The surface that this binder covers on the 16S rRNA processing protein RimM is a stretch of beta sheet with its neighboring loops and the end of a helix. It mixes exposed hydrophobic side chains with acidic groups and accessible backbone atoms.

The target sequence is: MAIFDDLRALYDNGWDASFDYKGQVCGIFPNSVYDIVVVLGDNKFKVSSFDELISLQIKGKTLLEIMSEVEVQYG

The starting design, a minibinder of 94 residues, is: RRLPDNVSLRILHGGLRYSTRFRRDPATGRLVPIEARVADRGTYRESVIPLEPFGLSDDELFDLIDEKYAAYADPAVLRFFTPDGIRIFVIRDD

The two are predicted to dock like this:
Amino acid sequence: MAIFDDLRALYDNGWDASFDYKGQVCGIFPNSVYDIVVVLGDNKFKVSSFDELISLQIKGKTLLEIMSEVEVQYG
Amino acid sequence: RRLPDNVSLRILHGGLRYSTRFRRDPATGRLVPIEARVADRGTYRESVIPLEPFGLSDDELFDLIDEKYAAYADPAVLRFFTPDGIRIFVIRDD
């Protein structure tokens, strides 16, 4: 659950996250607790809560599953 | 290839996160700021981005953004590094 705890801390503190996934630039860019932009390569998503953030899926994988496969940089 | 009509710029520097939105001015064809900050009190950014400390002028950054979007398959995000290693993200917002 380390990724889940990291994502909760990101959400609560408003930090950005970035990572490379399958050769594509990805990131989580909170604007507010009600407006978080998530970019997964060519796909952009806008979510409005932590529950929506952790429920986000791309091609059958959740954000948490994707982040567990890569090295994530916070900040 | 279509240049972006809207972008968001994000920088983390000095423990603060900066965010600025730009829109393409149809009269000049140049990106111009339309929102100087994305601020929430507490842990979120409260200030406009001063680009000079990051080693870029506005014109240099906008030219580079347009060059990258003209050259690539319309990425949702671009990542740049300043000479000092500061990460700059440009998010297509169209």
């Amino acid at each position: 659950m380390a990724i889940f705890d990291d994502l909760r801390a990101l959400y609560d503190n408003g930090w950005d996250a970035s990572f490379d996934y399958k050769g594509q630039v990805c990131g989580i860019f909170p604007n507010s607790v009600y407006d978080i932009v998530v970019v997964l390569g060519d796909n952009k998503f806008k979510v409005s809560s932590f529950d929506e953030l952790i429920s986000l899926q791309i091609k059958g994988k959740t954000l948490l599953e994707i982040m567990s496969e890569v090295e994530v940089q916070y900040g | 290839r279509r240049l972006p009509d809207n972008v968001s710029l994000r920088i983390l520097h000095g423990g603060l996160r900066y965010s600025t939105r730009f829109r393409r001015d149809p009269a000049t064809g140049r990106l111009v700021p339309i929102e100087a900050r994305v601020a929430d009190r507490g842990t979120y950014r409260e200030s406009v981005i001063p680009l000079e400390p990051f080693g870029l002028s506005d014109d240099e950054l906008f030219d580079l953004i347009d060059e990258k979007y003209a050259a690539y398959a319309d990425p949702a995000v671009l990542r740049f590094f300043t000479p000092d290693g500061i990460r700059i993200f440009v998010i297509r917002d169209d």

All structures here are modeled, and every effect on binding is an estimate that no experiment has tested.

What happens when the starting binder carries methionine in place of Arg10, leucine in place of Val38, tryptophan in place of Arg92 and glutamine in place of Asp94?

The combination is predicted to be deleterious, so the start remains the running best. Binder Arg10 forms a salt bridge with target Asp16, lies against Phe29, and hydrogen bonds to Asn31 and the Pro30 backbone. Methionine cannot replace those polar bonds, which is a plausible cause, but the variant has no reliable modeled placement and the other edits may share the blame.

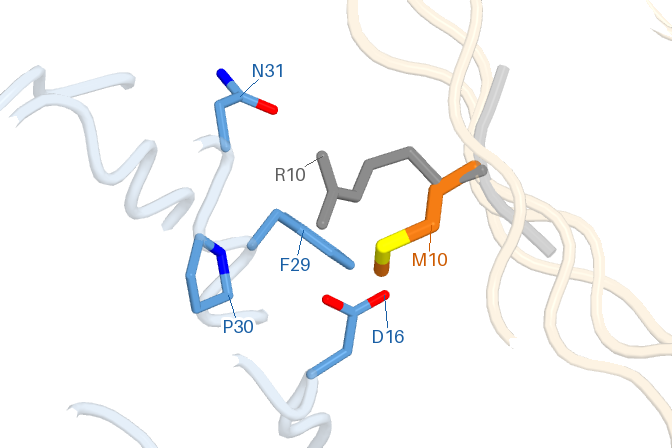
Methionine (orange) in place of Arg10 (gray), overlaid on the earlier pose, with target Asp16, Phe29, Pro30 and Asn31 (blue). Here and below, any dashes link polar atoms that lie close in one sampled model; the description keeps to bonds found in a majority of the models.

How does the binder fare with threonine in place of Ser19?

This edit is predicted to be beneficial and is carried forward. Neither residue touches the target consistently, though threonine generally suits a strand and may steady this one. Elsewhere, binder Arg41 and Thr43 gain hydrogen bonds to the target backbone at Gly75 and Asn13 respectively, and binder Tyr44 meets target Tyr11. Binder Arg17 loses its salt bridge to target Asp16 and its bond to the Pro30 backbone.

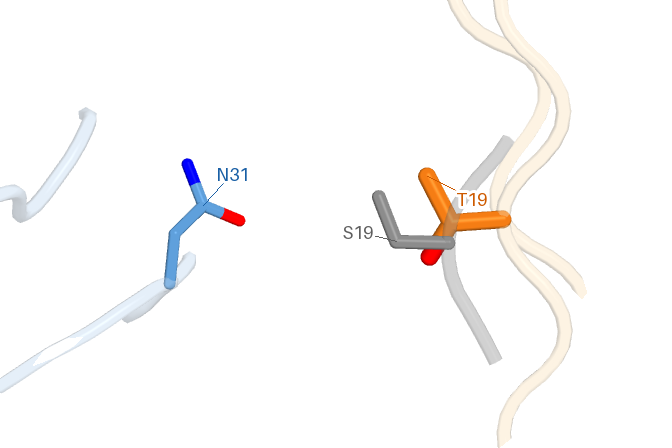
Threonine in place of Ser19, with target Asn31.

What follows from methionine in place of Leu12 together with aspartate in place of Pro75?

The pair is predicted to be strongly deleterious and is dropped. Binder Leu12 only grazes target Asp16 and Gly75, as binder Pro75 does target Asp42. The variant cannot be placed with confidence, and such light contacts do not explain so large a loss.

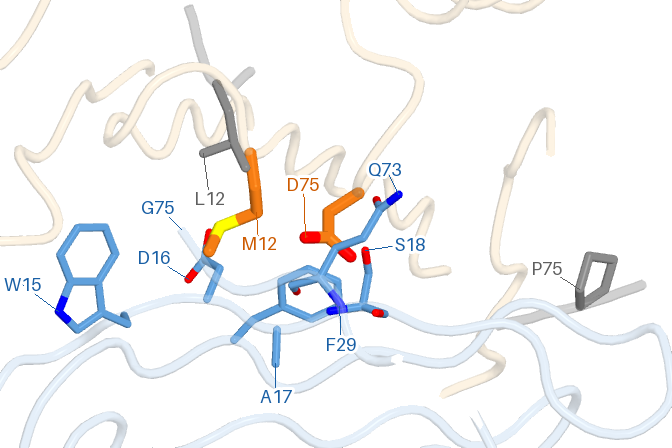
Methionine in place of Leu12 and aspartate in place of Pro75, overlaid on the earlier pose, with target residues including Asp16 and Gly75.

What does phenylalanine in place of Leu12 do?

It is predicted to be neutral, so leucine stays. The larger ring rests more fully against target Asp16 and Gly75, and binder Arg87 gains hydrogen bonds to target Gln73 and the Gly75 backbone. Added contact need not improve a design.

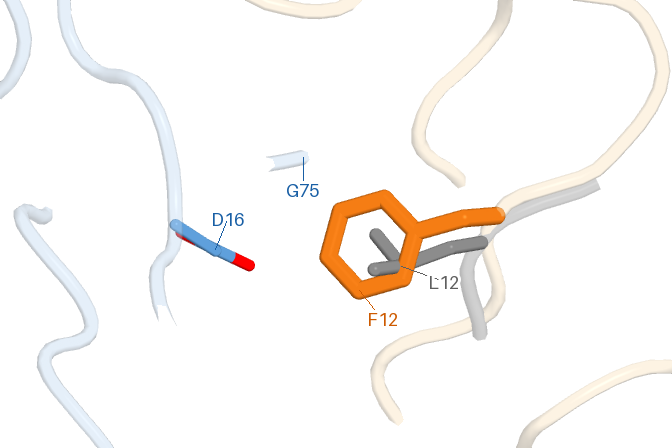
Phenylalanine in place of Leu12, with target Asp16 and Gly75.

What is the effect of histidine in place of Ile91?

The edit is predicted to be deleterious and is not kept. From its strand, binder Ile91 makes a hydrophobic contact with target Phe29. A more polar ring probably suits that partner less well, although the variant's position on the target is uncertain.

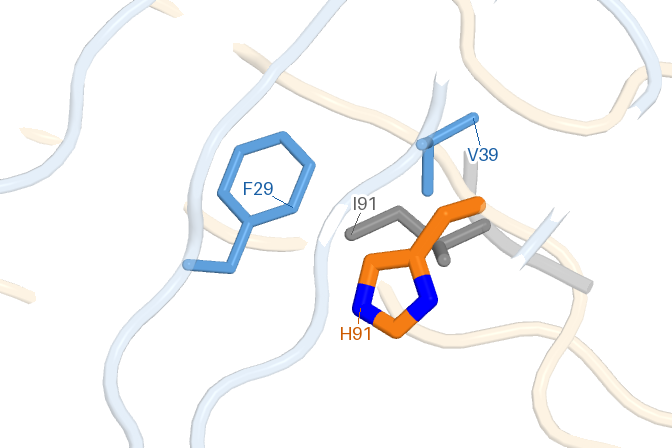
Histidine in place of Ile91, with target Phe29 and Val39.

How does a variant with lysine in place of Arg10 compare?

Lysine is predicted to be strongly deleterious, and arginine stays. No dependable complex emerges even though the charge is preserved. Arginine's flat guanidinium group donates hydrogen bonds in several directions, and lysine's single amine probably cannot serve target Asp16, Pro30 and Asn31 together.

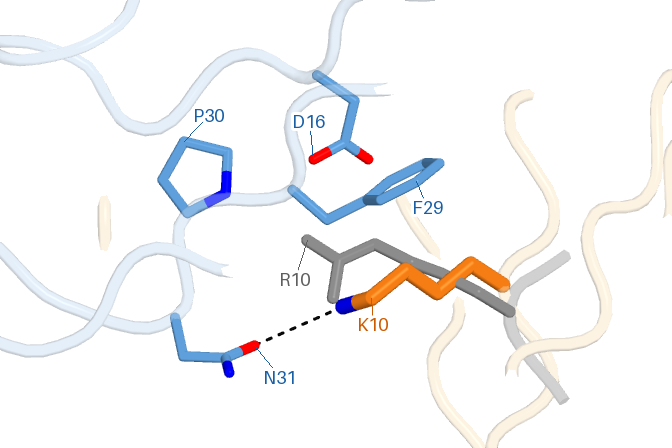
Lysine in place of Arg10, with target Asp16, Phe29, Pro30 and Asn31.

What about serine in place of Tyr44?

This variant is set aside, as the edit is predicted to be deleterious. Binder Tyr44 reaches from a loop to touch target Tyr11, Asn13, Gly14 and the stretch from Pro30 to Val33, and it hydrogen bonds to the Tyr11 backbone. Serine retains a hydroxyl but is presumably too short to fill that space, and its own contacts remain unresolved.

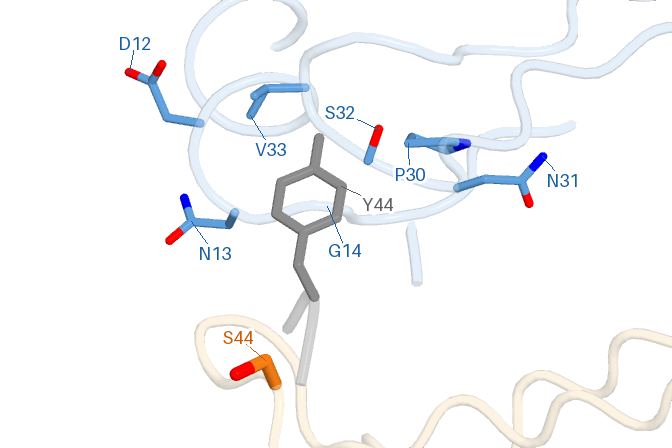
Serine in place of Tyr44, with target Asp12 to Gly14 and Pro30 to Val33.

How does the design respond to phenylalanine in place of Ile91?

The change is predicted to be deleterious, leaving isoleucine in the running best. No convincing arrangement on the target is found. Since phenylalanine is hydrophobic, polarity alone cannot account for both this result and that of histidine. The spot beside target Phe29 may favor a compact aliphatic group over a ring.

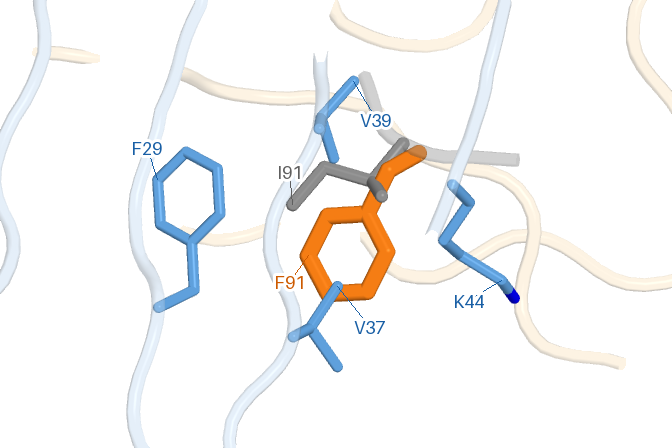
Phenylalanine in place of Ile91, with target Phe29, Val37, Val39 and Lys44.

What comes of combining threonine in place of Ser8, tyrosine in place of Phe22, aspartate in place of Pro75 and leucine in place of Thr82?

Together they are predicted to be beneficial, and all four enter the running best. Of these, only binder Asp75 contacts the target steadily, gaining a hydrogen bond to target Gln24 while sitting near the like charge of Asp42. Binder Arg17 also recovers its salt bridge to target Asp16. No single edit can be credited, but aspartate, earlier rejected alongside binder Met12, is tolerated in this company.

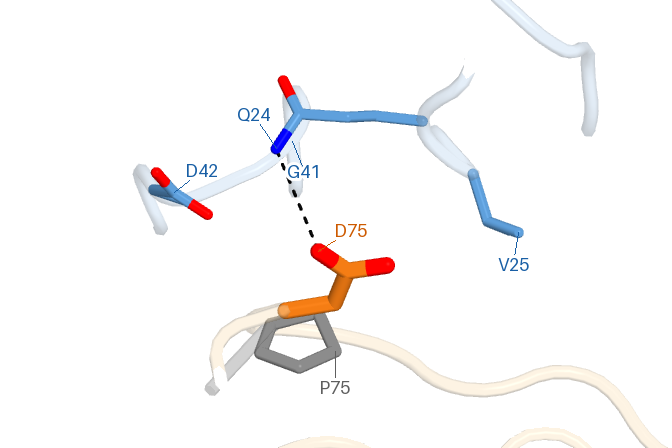
Aspartate in place of Pro75, with target Gln24, Val25, Gly41 and Asp42.

Where does methionine in place of Tyr72 leave the design?

Predicted to be beneficial, the edit joins the running best. This binder loop position has no lasting contact with the target before or after, so the contacts offer no explanation.

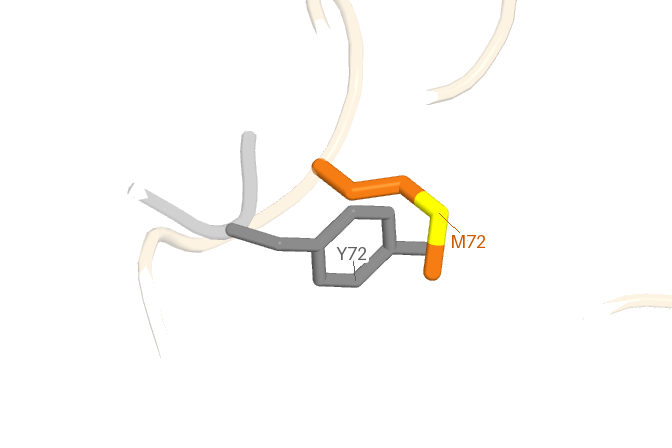
Methionine in place of Tyr72, with no target residue near enough to draw.

What results from methionine in place of Gly42 plus methionine in place of Val77?

The pair is predicted to be beneficial, and both are kept. Where binder Gly42 only brushes the surface, Met42 lies against target Trp15 and bonds to it through its own backbone. Binder Met77 retains valine's contacts with target Val25, Phe29 and Val39 and adds Cys26. Longer, flexible nonpolar chains may cover these patches better, though this variant cannot divide the credit.

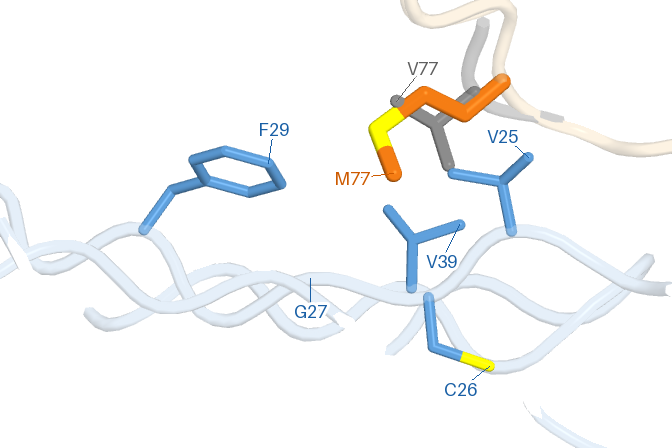
Methionine in place of Val77, with target Val25, Cys26, Gly27, Phe29 and Val39.

How does a variant fare with glutamate in place of Met42, leucine in place of Tyr44, threonine in place of Arg79 and glutamate in place of Arg87?

These edits are predicted to be strongly deleterious and are discarded. They remove the methionine on target Trp15, the tyrosine bonded to target Tyr11, and the arginines that meet target Asp20 and Gln73. They also make the binder more negative against an acidic target. Without a trustworthy model of the complex, any of these could be responsible.

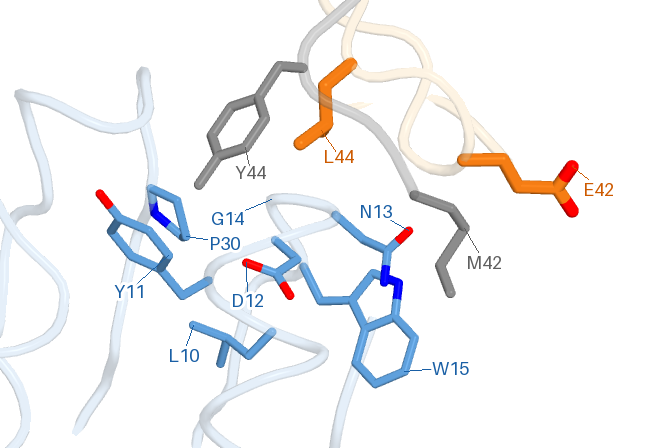
Leucine in place of Tyr44 and glutamate in place of Met42, overlaid on the earlier pose, with target Leu10 to Trp15 and Pro30.

What happens with valine in place of Met77?

The reversal is predicted to be deleterious, so methionine remains. Valine still touches target Val25, Phe29 and Val39 but misses Cys26. Binder Met42 also loses its hold on target Trp15, while binder Thr43 and Asp75 gain hydrogen bonds to the target backbone. This isolates a contribution from Met77, perhaps through how it seats the whole binder.

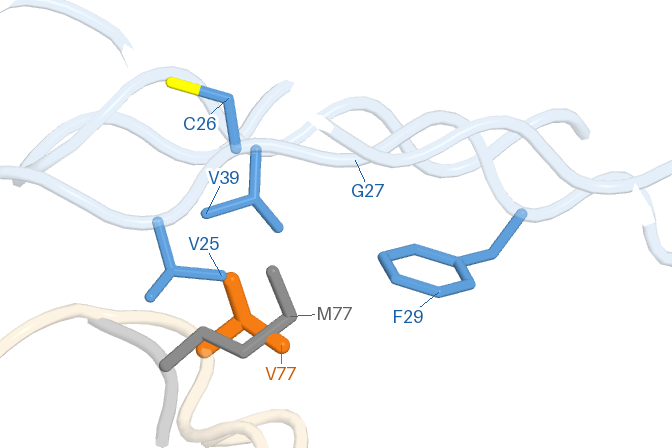
Valine in place of Met77, with target Val25, Cys26, Gly27, Phe29 and Val39.

What is expected of valine in place of Ala73?

It is predicted to be strongly deleterious, and alanine is retained. Neither side chain engages the target steadily, yet binder Met42 loses its contacts with target Trp15, and binder Arg41 no longer rests on target Gly75. The branched residue may distort its loop and shift the binder, though local contacts cannot establish this.

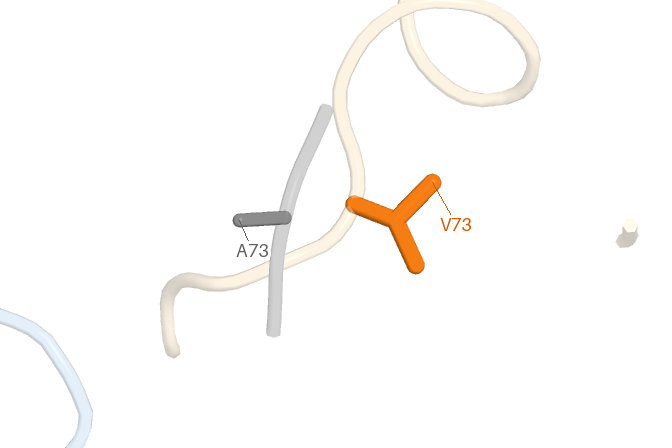
Valine in place of Ala73, with no target residue near enough to draw.

How does isoleucine in place of Arg79 turn out?

The running best stands, because this edit is predicted to be strongly deleterious. Binder Arg79 pairs with target Asp20 while leaning on Val25. Isoleucine could offer nonpolar contact but no salt bridge, which suggests that the charge pairing matters. Where the variant would sit is unclear.

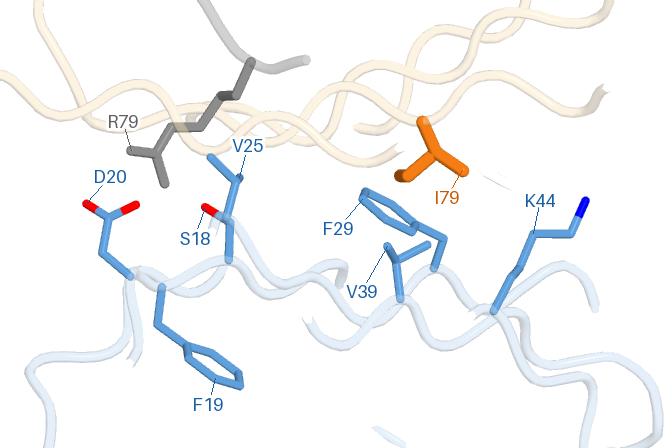
Isoleucine in place of Arg79, overlaid on the earlier pose, with target residues including Asp20 and Val25.

What is the joint effect of lysine in place of Arg10, serine in place of Arg17, serine in place of Asp74 and leucine in place of Asp75?

The set is predicted to be strongly deleterious and is not adopted. It removes both arginines that pair with target Asp16 and the aspartate bonded to target Gln24, and it yields no reliable placement. Lysine at binder position 10 is already costly alone in an earlier design, so little can be inferred about the other edits.

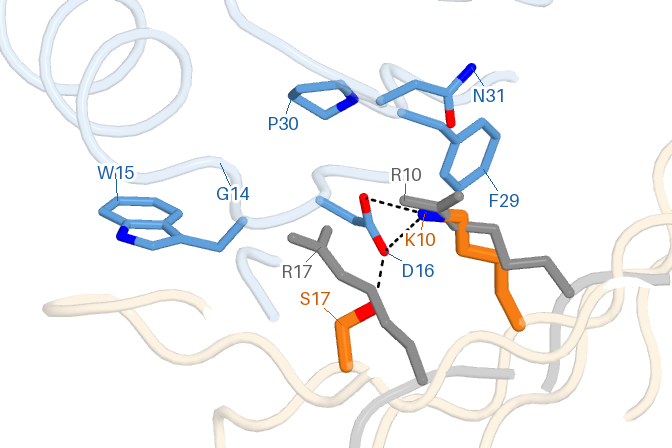
Lysine in place of Arg10 and serine in place of Arg17, with target Gly14 to Asp16 and Phe29 to Asn31.

And what of glutamate in place of Arg10?

Glutamate is predicted to be strongly deleterious, so arginine again stays. The new contacts cannot be assigned, but a carboxylate would likely repel target Asp16 and could not donate a hydrogen bond to the Pro30 backbone. Taken with lysine, this suggests that the site needs both arginine's charge and its shape.

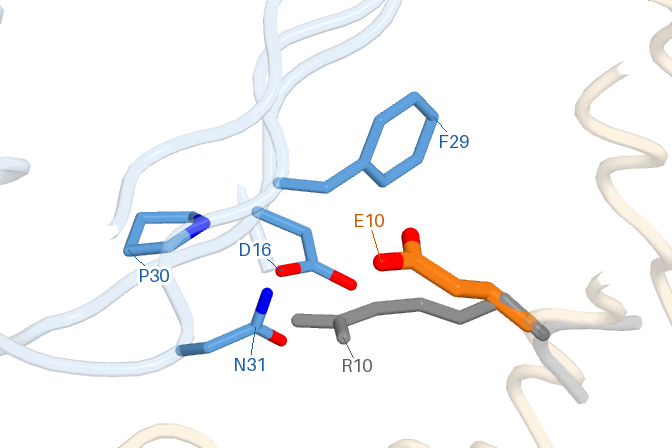
Glutamate in place of Arg10, overlaid on the earlier pose, with target Asp16, Phe29, Pro30 and Asn31.

What follows from phenylalanine in place of Thr20, phenylalanine in place of Met77, valine in place of Arg79 and glutamate in place of Asp93?

This combination is predicted to be strongly deleterious and is left behind. Losing the salt bridge to target Asp20 fits the result for isoleucine at binder position 79. A rigid ring at binder position 77 might also fit poorly, and lengthening binder Asp93 might disturb its pairing with target Lys44. The modeled complex is too uncertain to separate these possibilities.

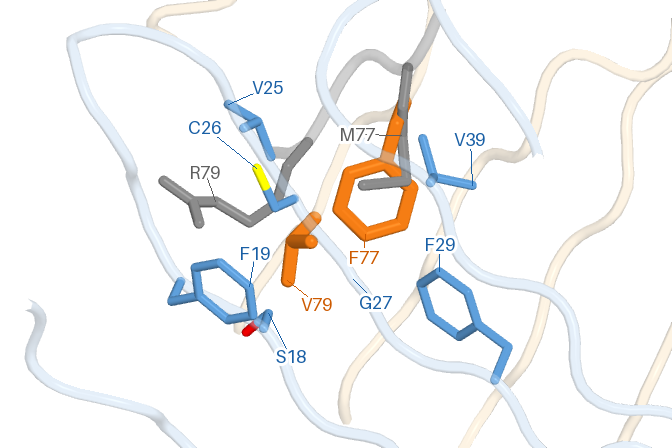
Phenylalanine in place of Met77 and valine in place of Arg79, with target residues including Val25, Cys26, Phe29 and Val39.

The best design overall carries Thr8, Thr19, Tyr22, Met42, Met72, Asp75, Met77 and Leu82. Together these edits are predicted to be strongly beneficial relative to the start, and the interface is modeled with confidence.

Its sequence is: RRLPDNVTLRILHGGLRYTTRYRRDPATGRLVPIEARVADRMTYRESVIPLEPFGLSDDELFDLIDEKYAAMADDAMLRFFLPDGIRIFVIRDD

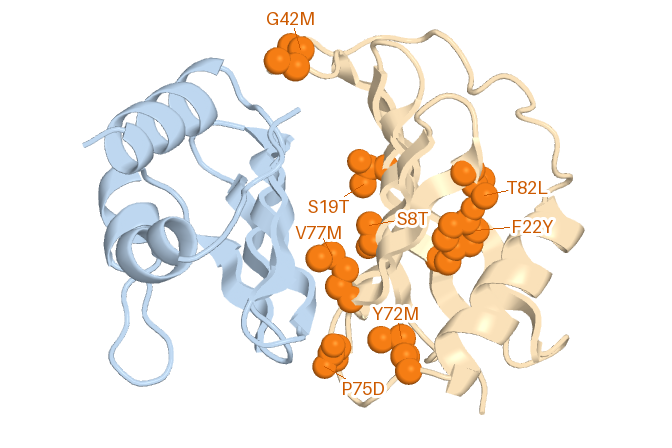
The whole final complex, with the target in pale blue, the binder in pale orange and side chains that differ from the start as orange spheres.

Against this surface of RimM, the predictions favor arginine at binder positions 10 and 79, facing target Asp16 and Asp20, with binder Arg17 also pairing with target Asp16. They favor tyrosine at binder position 44, between the target's helix end and its Pro30 to Val33 segment. For the hydrophobic patch around target Val25, Phe29 and Val39, they prefer flexible methionine at binder position 77 and compact isoleucine at 91. Binder Met42 on target Trp15 and binder Asp75 at target Gln24 belong to the favored design, although neither is tested alone.

The predictions argue against lysine or an acid at binder position 10, a short nonpolar residue at 79, a small side chain at 44 and rings at 91. Positions without steady target contact deserve care too, since the models prefer threonine at binder position 19, methionine at 72 and alanine over valine at 73.